# Mutants of a nanobody designed against a DUF4286 protein

The target is a DUF4286 domain-containing protein from unclassified Flavobacteriaceae.

Target sequence: MILYNITCNVEAAAEKNWLEWVDPQLQEWSKSENLKSTTLLQLKSNSPSDEVIYALQFHIADPDILQKFLTKEEPLIKEEINKKFGESVLHFSSQLQILKEYQ

Starting nanobody, numbered sequentially along the chain: ELQLVESGGGLVQAGGSLTVSCAASGRTSSPLFMGWSRQAPGKERELVAGIEDNGKTVYADTVKGRFTISRDNAKNTLYLQMNSLKPEDTAMYYCAAIVVLPGFGLFVYWGQGTQVTVSG

In silico complex, binder last:
Amino acid sequence: MILYNITCNVEAAAEKNWLEWVDPQLQEWSKSENLKSTTLLQLKSNSPSDEVIYALQFHIADPDILQKFLTKEEPLIKEEINKKFGESVLHFSSQLQILKEYQ
Amino acid sequence: ELQLVESGGGLVQAGGSLTVSCAASGRTSSPLFMGWSRQAPGKERELVAGIEDNGKTVYADTVKGRFTISRDNAKNTLYLQMNSLKPEDTAMYYCAAIVVLPGFGLFVYWGQGTQVTVSG
């Protein structure tokens, strides 16, 4: 299982519009056959800050499916964020390979 | 726990250059992201520059072409080289790191900040 994570730094003034927009967007993106699930997180931090940081997490079954996602869907996701919010939402990506989960 | 300590801030004339540094210490896995945010008096804190764990960089449009983020792995130190400084670059500059917690949660560590003041 691969976790593809897009971290979004959201200006406080844009946060309400961001949340109203991103929820239906994640529902639409979650319909992709390349995704097992999507998750919206707000990050906690070690100190108070007026920066608001969210993560869009995309759960992907294997590396071959990840390449399809990176080629076809991920650029469109980033384009939609940029188109709607521009500088109010700066984002960056990371990949994690889930080796094992223990219960 | 990860600790971030910024240094290198100061007073500089408009058009000048300055480098700020962020020393990282503590026992943790490599951050997914490290970056610099700034906060001017009366304004919201804003992300200025960042570097992903794969080396790809992100910049705010207001600093593109003037600022350069880099990381020295041997010193575990993040740098922001600021050139062609303007009075509107005056702010407290904060170092940030995003790390993975157990259960694949994410956490942001912030430093205490270093003041940059651009006069003229």

All structures and outcomes described here are computed predictions that have not been checked by experiment.

(1) The first mutant carries E52L in CDR2. In the starting design, which serves as the initial reference, Glu52 lies against target Phe92 and Ser93 and hydrogen-bonds to the Ser93 backbone. Think of E52L as a large downgrade to predicted binding. The mutant cannot be placed reliably on the target and is set aside. Leucine has no polar group to offer the target strand, so the missing hydrogen bond is a likely cause.

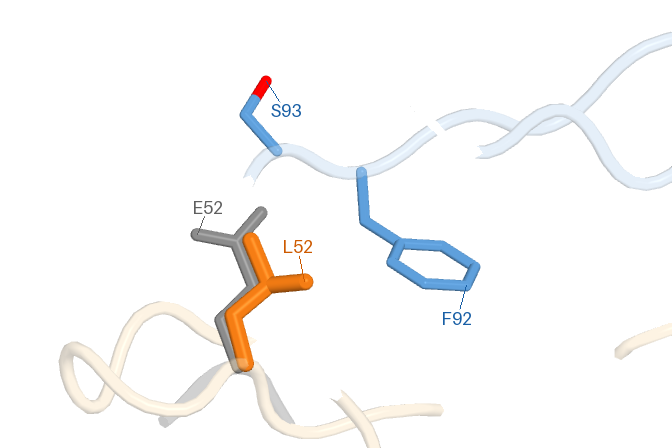
E52L laid onto the reference pose beside target Phe92 and Ser93, with the old side chain gray, the new one orange and target residues blue. Each close-up shows one of several predicted models, with close polar atoms joined by dashes; the discussion ignores those that don't recur across predictions.

(2) V108Y alters a CDR3 valine that nestles among target Leu43, Ser45 and Ile53 while its backbone pairs with those of Lys44 and Asn46. When it is tried, modelled binding drops sharply, and valine stays. No dependable bound structure emerges. The tyrosine ring is probably too large for this spot and may push the paired backbones apart.

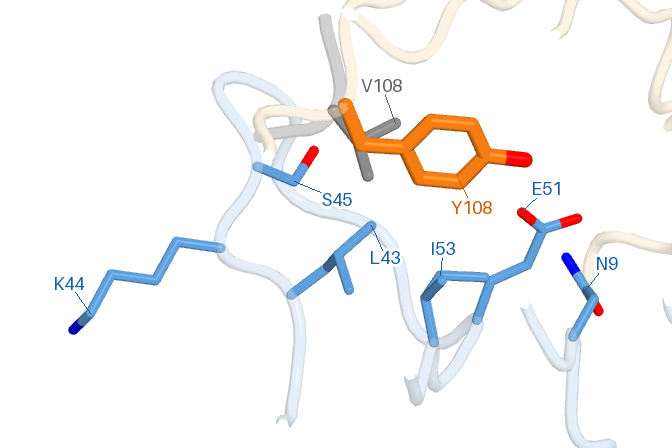
V108Y with target Asn9, Leu43, Lys44, Ser45, Glu51 and Ile53.

(3) L106S replaces a CDR3 leucine that rests on target Leu43. For the binder carrying it, predicted association is strongly disfavored relative to the reference, which keeps Leu106. The mutant's position on the target is uncertain. A small, polar serine presumably cannot cover the hydrophobic surface that leucine buries.

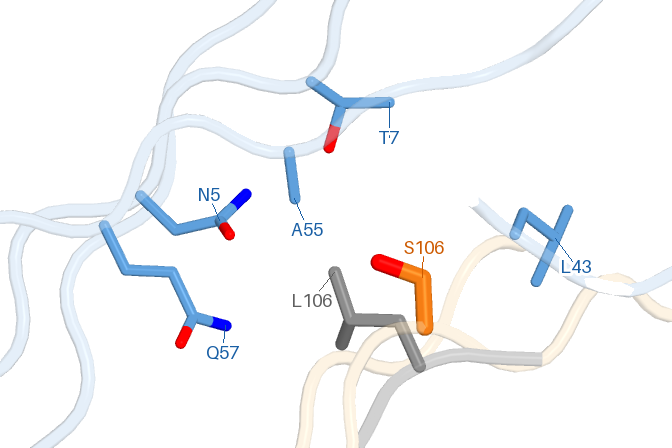
L106S with target Asn5, Thr7, Leu43, Ala55 and Gln57.

(4) V108Q returns to the binder valine that contacts target Leu43, Ser45 and Ile53. With this mutation, association seems to deteriorate greatly in the model, and the reference stands. Again there is no trustworthy pose. Glutamine and tyrosine are both longer and more polar than valine, which suggests that the site prefers a compact, nonpolar side chain.

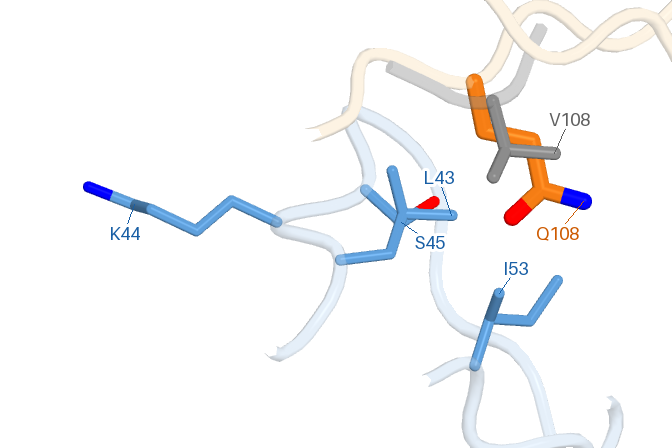
V108Q with target Leu43, Lys44, Ser45 and Ile53.

(5) Y109N changes the next CDR3 residue, a tyrosine that leans on Asn46 in a target loop. Compared with the reference, it produces much looser predicted binding and is not kept. The model settles on no clear complex. Asparagine may be too small to replace the ring, either against the target or in supporting CDR3 itself.

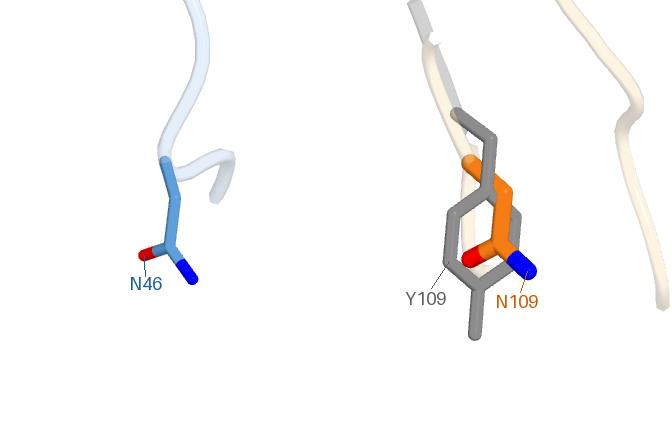
Y109N with target Asn46.

(6) V100P puts proline in place of a CDR3 valine that touches Leu96 on a target strand. Think of it as an upgrade to predicted binding; this mutant becomes the reference. Pro100 only grazes Leu96, but binder Phe104 gains a contact with target His59. Because proline restricts the backbone, the benefit may come from the shape of the loop more than from local packing.

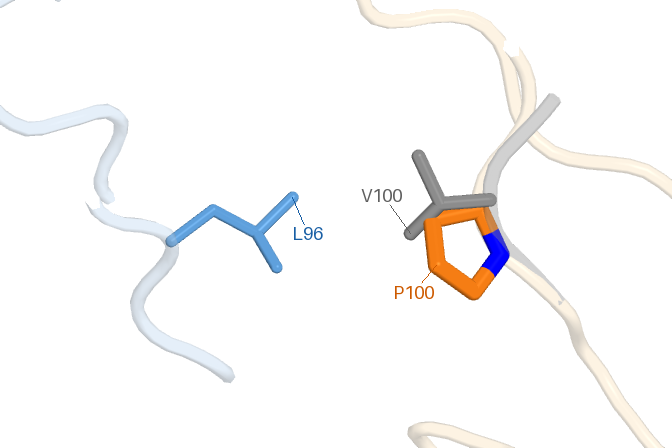
V100P with target Leu96.

(7) F33I alters the CDR1 phenylalanine that meets target Phe92. For this mutant, computed association is heavily disfavored relative to the reference, so Phe33 remains. No reliable pose is available to inspect. Isoleucine is also hydrophobic, but its branched shape probably cannot reproduce the fit between two aromatic rings.

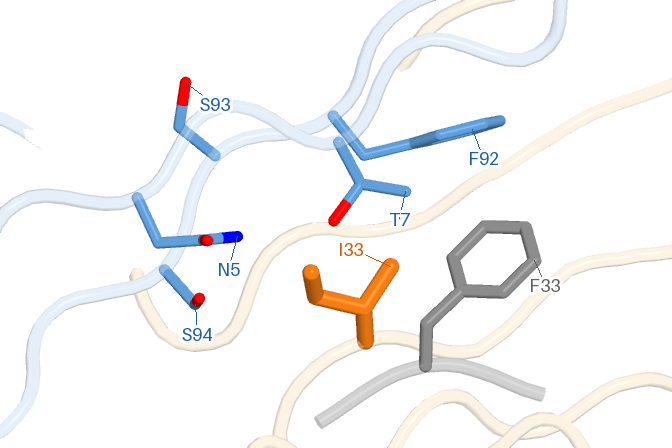
F33I with target Asn5, Thr7, Phe92, Ser93 and Ser94.

(8) F104I changes a CDR3 residue that contacts target Leu3, His59, Ile98 and Glu101 and makes a backbone hydrogen bond to Gln57. With this mutation, modelled association seems to deteriorate, and the reference is unchanged. Ile104 merely brushes target Leu41, Gln57 and His59. A broad ring appears better able to span this patch of neighboring strands.

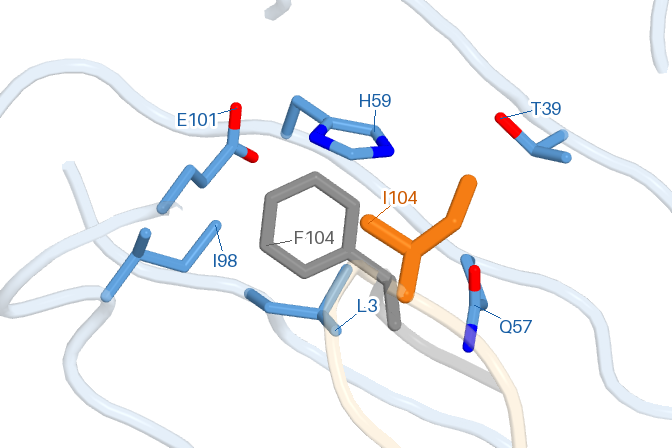
F104I with target Leu3, Thr39, Gln57, His59, Ile98 and Glu101.

(9) G105D adds an acidic side chain at a CDR3 glycine that has only marginal contact with target Leu41. Compared with the reference, it produces tighter predicted binding and is carried forward with V100P. Asp105 touches Leu41 just as lightly, so the contacts do not explain the gain. Reduced loop flexibility is one possibility.

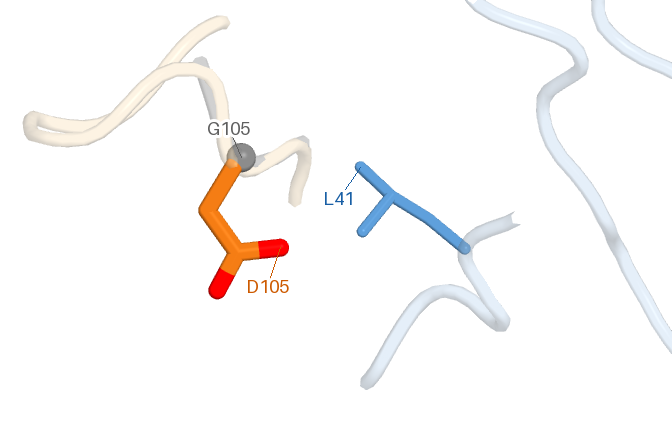
G105D with target Leu41.

(10) F33I is now made in the reference containing Asp105, where binder Phe33 still lies against target Phe92. Think of it as a severe downgrade to expected binding, and it is again discarded. The mutant still lacks a well-defined pose. The change in CDR3 apparently does not make up for losing the CDR1 ring.

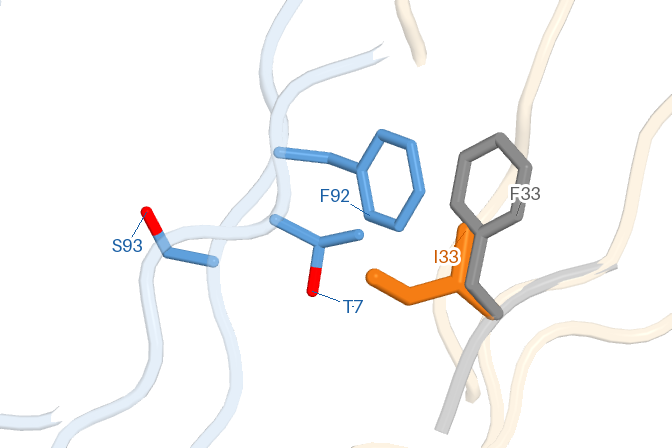
F33I laid onto the reference pose, with target Thr7, Phe92 and Ser93.

(11) F107H exchanges the CDR3 ring that lies along target Lys44, Ser45 and Asn46. When it is tried, binding drops according to the model, and Phe107 is retained. His107 touches the same three residues. In the binder framework, Glu46 and Leu47 gain backbone hydrogen bonds to target Glu51, while Arg45 loses one to target Asp50. The smaller, more polar ring may cover the loop less well and let it shift.

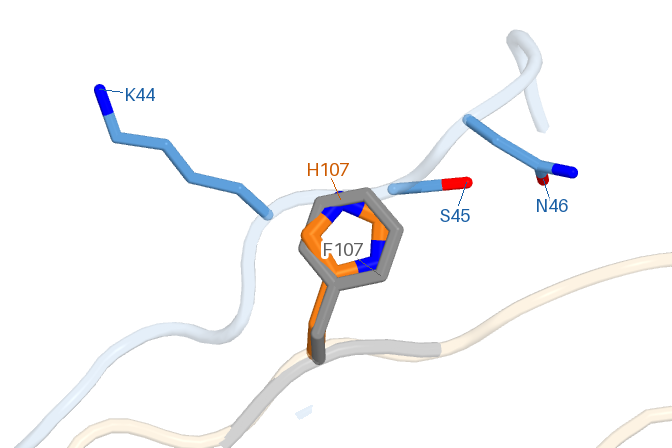
F107H with target Lys44, Ser45 and Asn46.

(12) F33A puts a methyl group in place of the CDR1 side chain facing target Phe92. For the binder carrying it, predicted association is strongly disfavored relative to the reference, and the mutation is dropped. Its bound arrangement is unresolved. Together with isoleucine, alanine suggests that nonpolar character alone is not enough here.

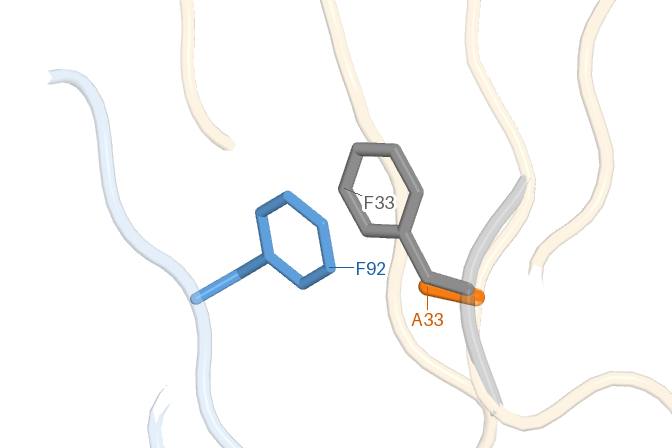
F33A laid onto the reference pose, with target Phe92.

(13) F104Y adds a hydroxyl to the CDR3 ring that, in the present reference, contacts target Leu3, Ile98 and Glu101. With this mutation, computed association seems to improve, and Tyr104 joins Pro100 and Asp105 in the reference. The tyrosine sits against target Leu3, His59 and Ile98, preserves the backbone hydrogen bond to Gln57 and adds a hydrogen bond to Glu101. The gain probably comes from giving that carboxylate a donor while keeping the aromatic packing.

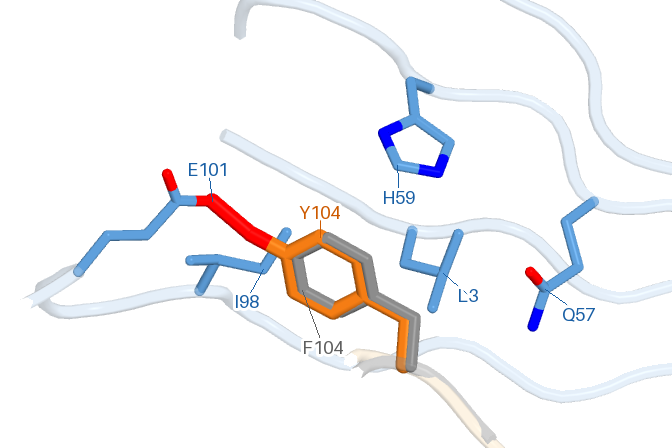
F104Y with target Leu3, Gln57, His59, Ile98 and Glu101.

(14) P31I replaces a CDR1 proline that has no persistent contact with the target. Compared with the reference, it produces tighter modelled binding and is adopted as well. Ile31 makes no lasting contact either, leaving the result without a direct explanation. Removing proline might help the neighboring binder residues Leu32 and Phe33 settle onto the target.

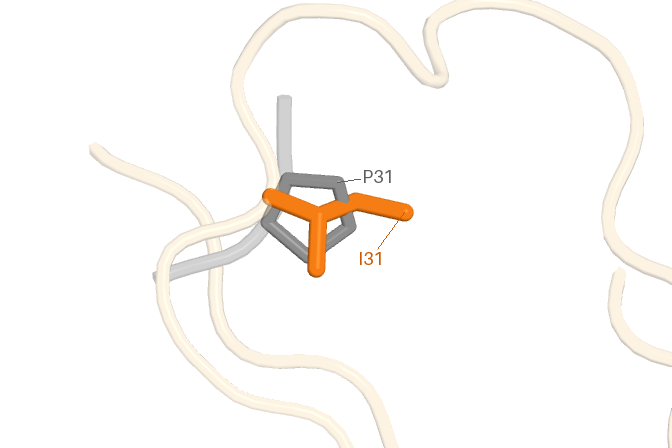
P31I, with no target residue near enough to be drawn.

(15) F107L substitutes an aliphatic side chain for the CDR3 ring beside target Lys44, Ser45 and Asn46. Think of it as a major downgrade to predicted binding; the reference stands. Leu107 reaches Lys44 and Ser45 but no longer Asn46. A flat ring seems better suited to lying along all three.

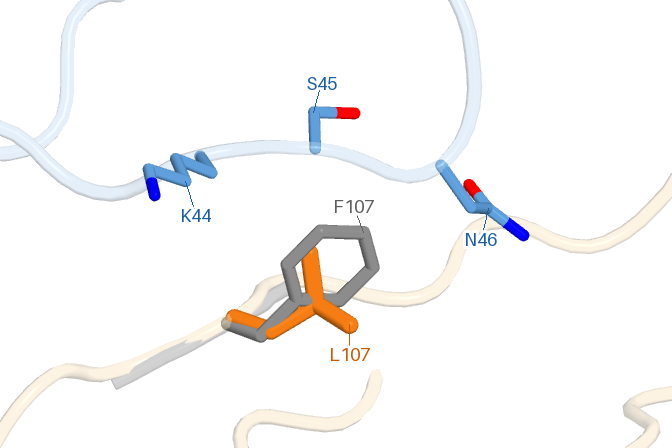
F107L with target Lys44, Ser45 and Asn46.

(16) F107K places a positive charge where the same phenylalanine meets target Lys44 through Asn46. When it is tried, computed binding drops steeply, and phenylalanine stays. Lys107 keeps contact with Ser45 and Asn46 but loses Lys44, and binder Val108 comes away from target Leu43. Repulsion between the two lysines may add to the cost of removing the ring.

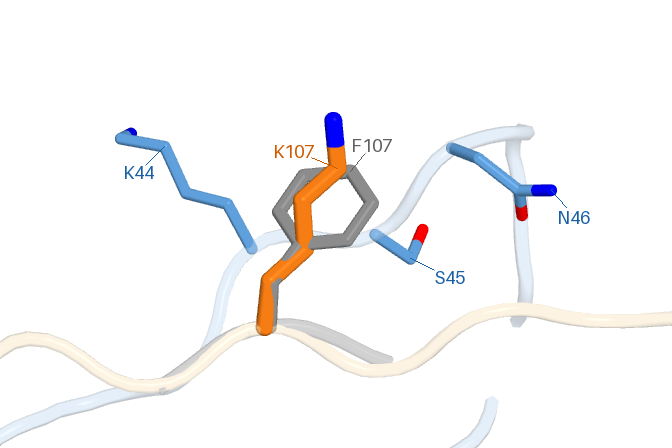
F107K with target Lys44, Ser45 and Asn46.

(17) F33Y adds a hydroxyl to the CDR1 ring that rests against target Phe92. For this mutant, predicted association is strongly disfavored relative to the reference, which keeps Phe33. Tyr33 still contacts Phe92, so no lost partner accounts for the result. The hydroxyl may be crowded or buried without a hydrogen bond, unlike that of binder Tyr104, which finds target Glu101.

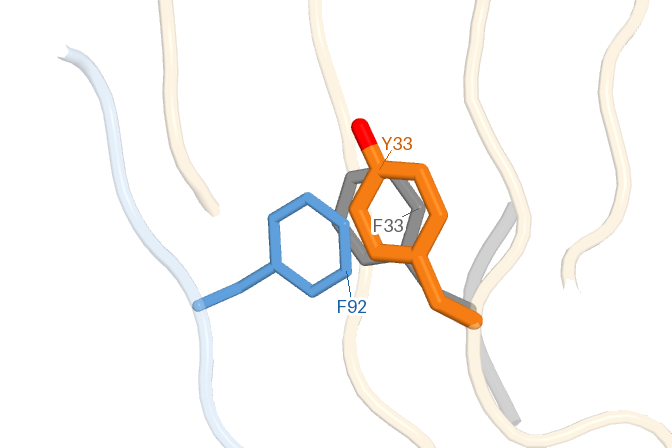
F33Y with target Phe92.

(18) F107E introduces a negative charge in place of the CDR3 ring along target Lys44, Ser45 and Asn46. With this mutation, modelled association seems to deteriorate greatly, and it is not kept. Glu107 holds only Ser45. Binder Trp110 gains a hydrogen bond to that serine, but Val108 again loses target Leu43. Since both charges fare badly beside Lys44, ring packing probably matters more here than electrostatics.

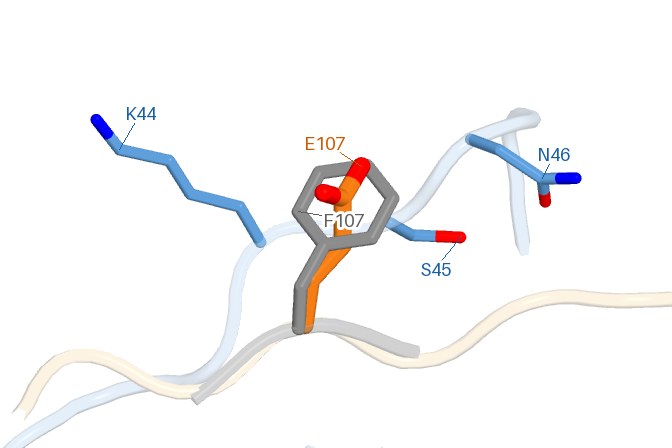
F107E with target Lys44, Ser45 and Asn46.

The best design of the series is mutant 14, which combines P31I, V100P, F104Y and G105D. It is predicted to bind far better than the starting nanobody, and its interface is modelled with confidence.

Final sequence: ELQLVESGGGLVQAGGSLTVSCAASGRTSSILFMGWSRQAPGKERELVAGIEDNGKTVYADTVKGRFTISRDNAKNTLYLQMNSLKPEDTAMYYCAAIVPLPGYDLFVYWGQGTQVTVSG

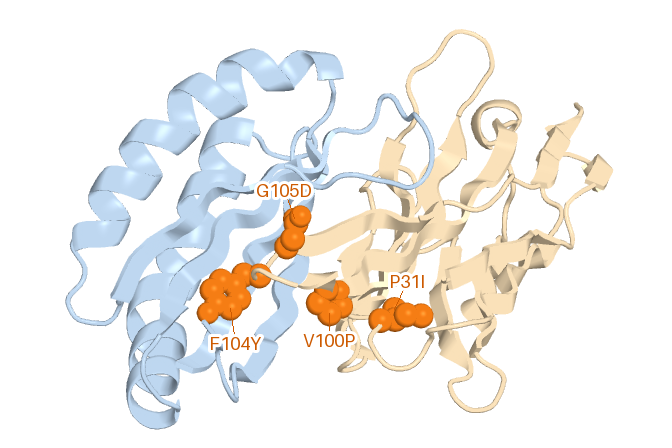
The final complex, with the target pale blue, the binder pale orange and the side chains that differ from the start shown as orange spheres.

The predictions favor a binder whose CDR3 closely follows the target segment from Leu43 to Asn46. This calls for a hydrophobic leucine at 106, phenylalanine at 107, a compact valine at 108 with its backbone paired to the target, and tyrosine at 109. On the target strands, they favor binder Phe33 against Phe92, binder Glu52 bonded to the Ser93 backbone, and a ring at binder position 104, preferably a tyrosine that reaches target Glu101. The binder's Ile31, Pro100 and Asp105 are also preferred, possibly through their effects on loop conformation.

The same predictions argue against longer, more polar side chains at 108, small polar ones at 106 and 109, and leucine at 52. They also disfavor aliphatic replacements for the rings at 33, 104 and 107, and either charge at 107, where even histidine falls short. An added ring hydroxyl is favored at 104, where the target supplies an acceptor, but is best avoided at 33.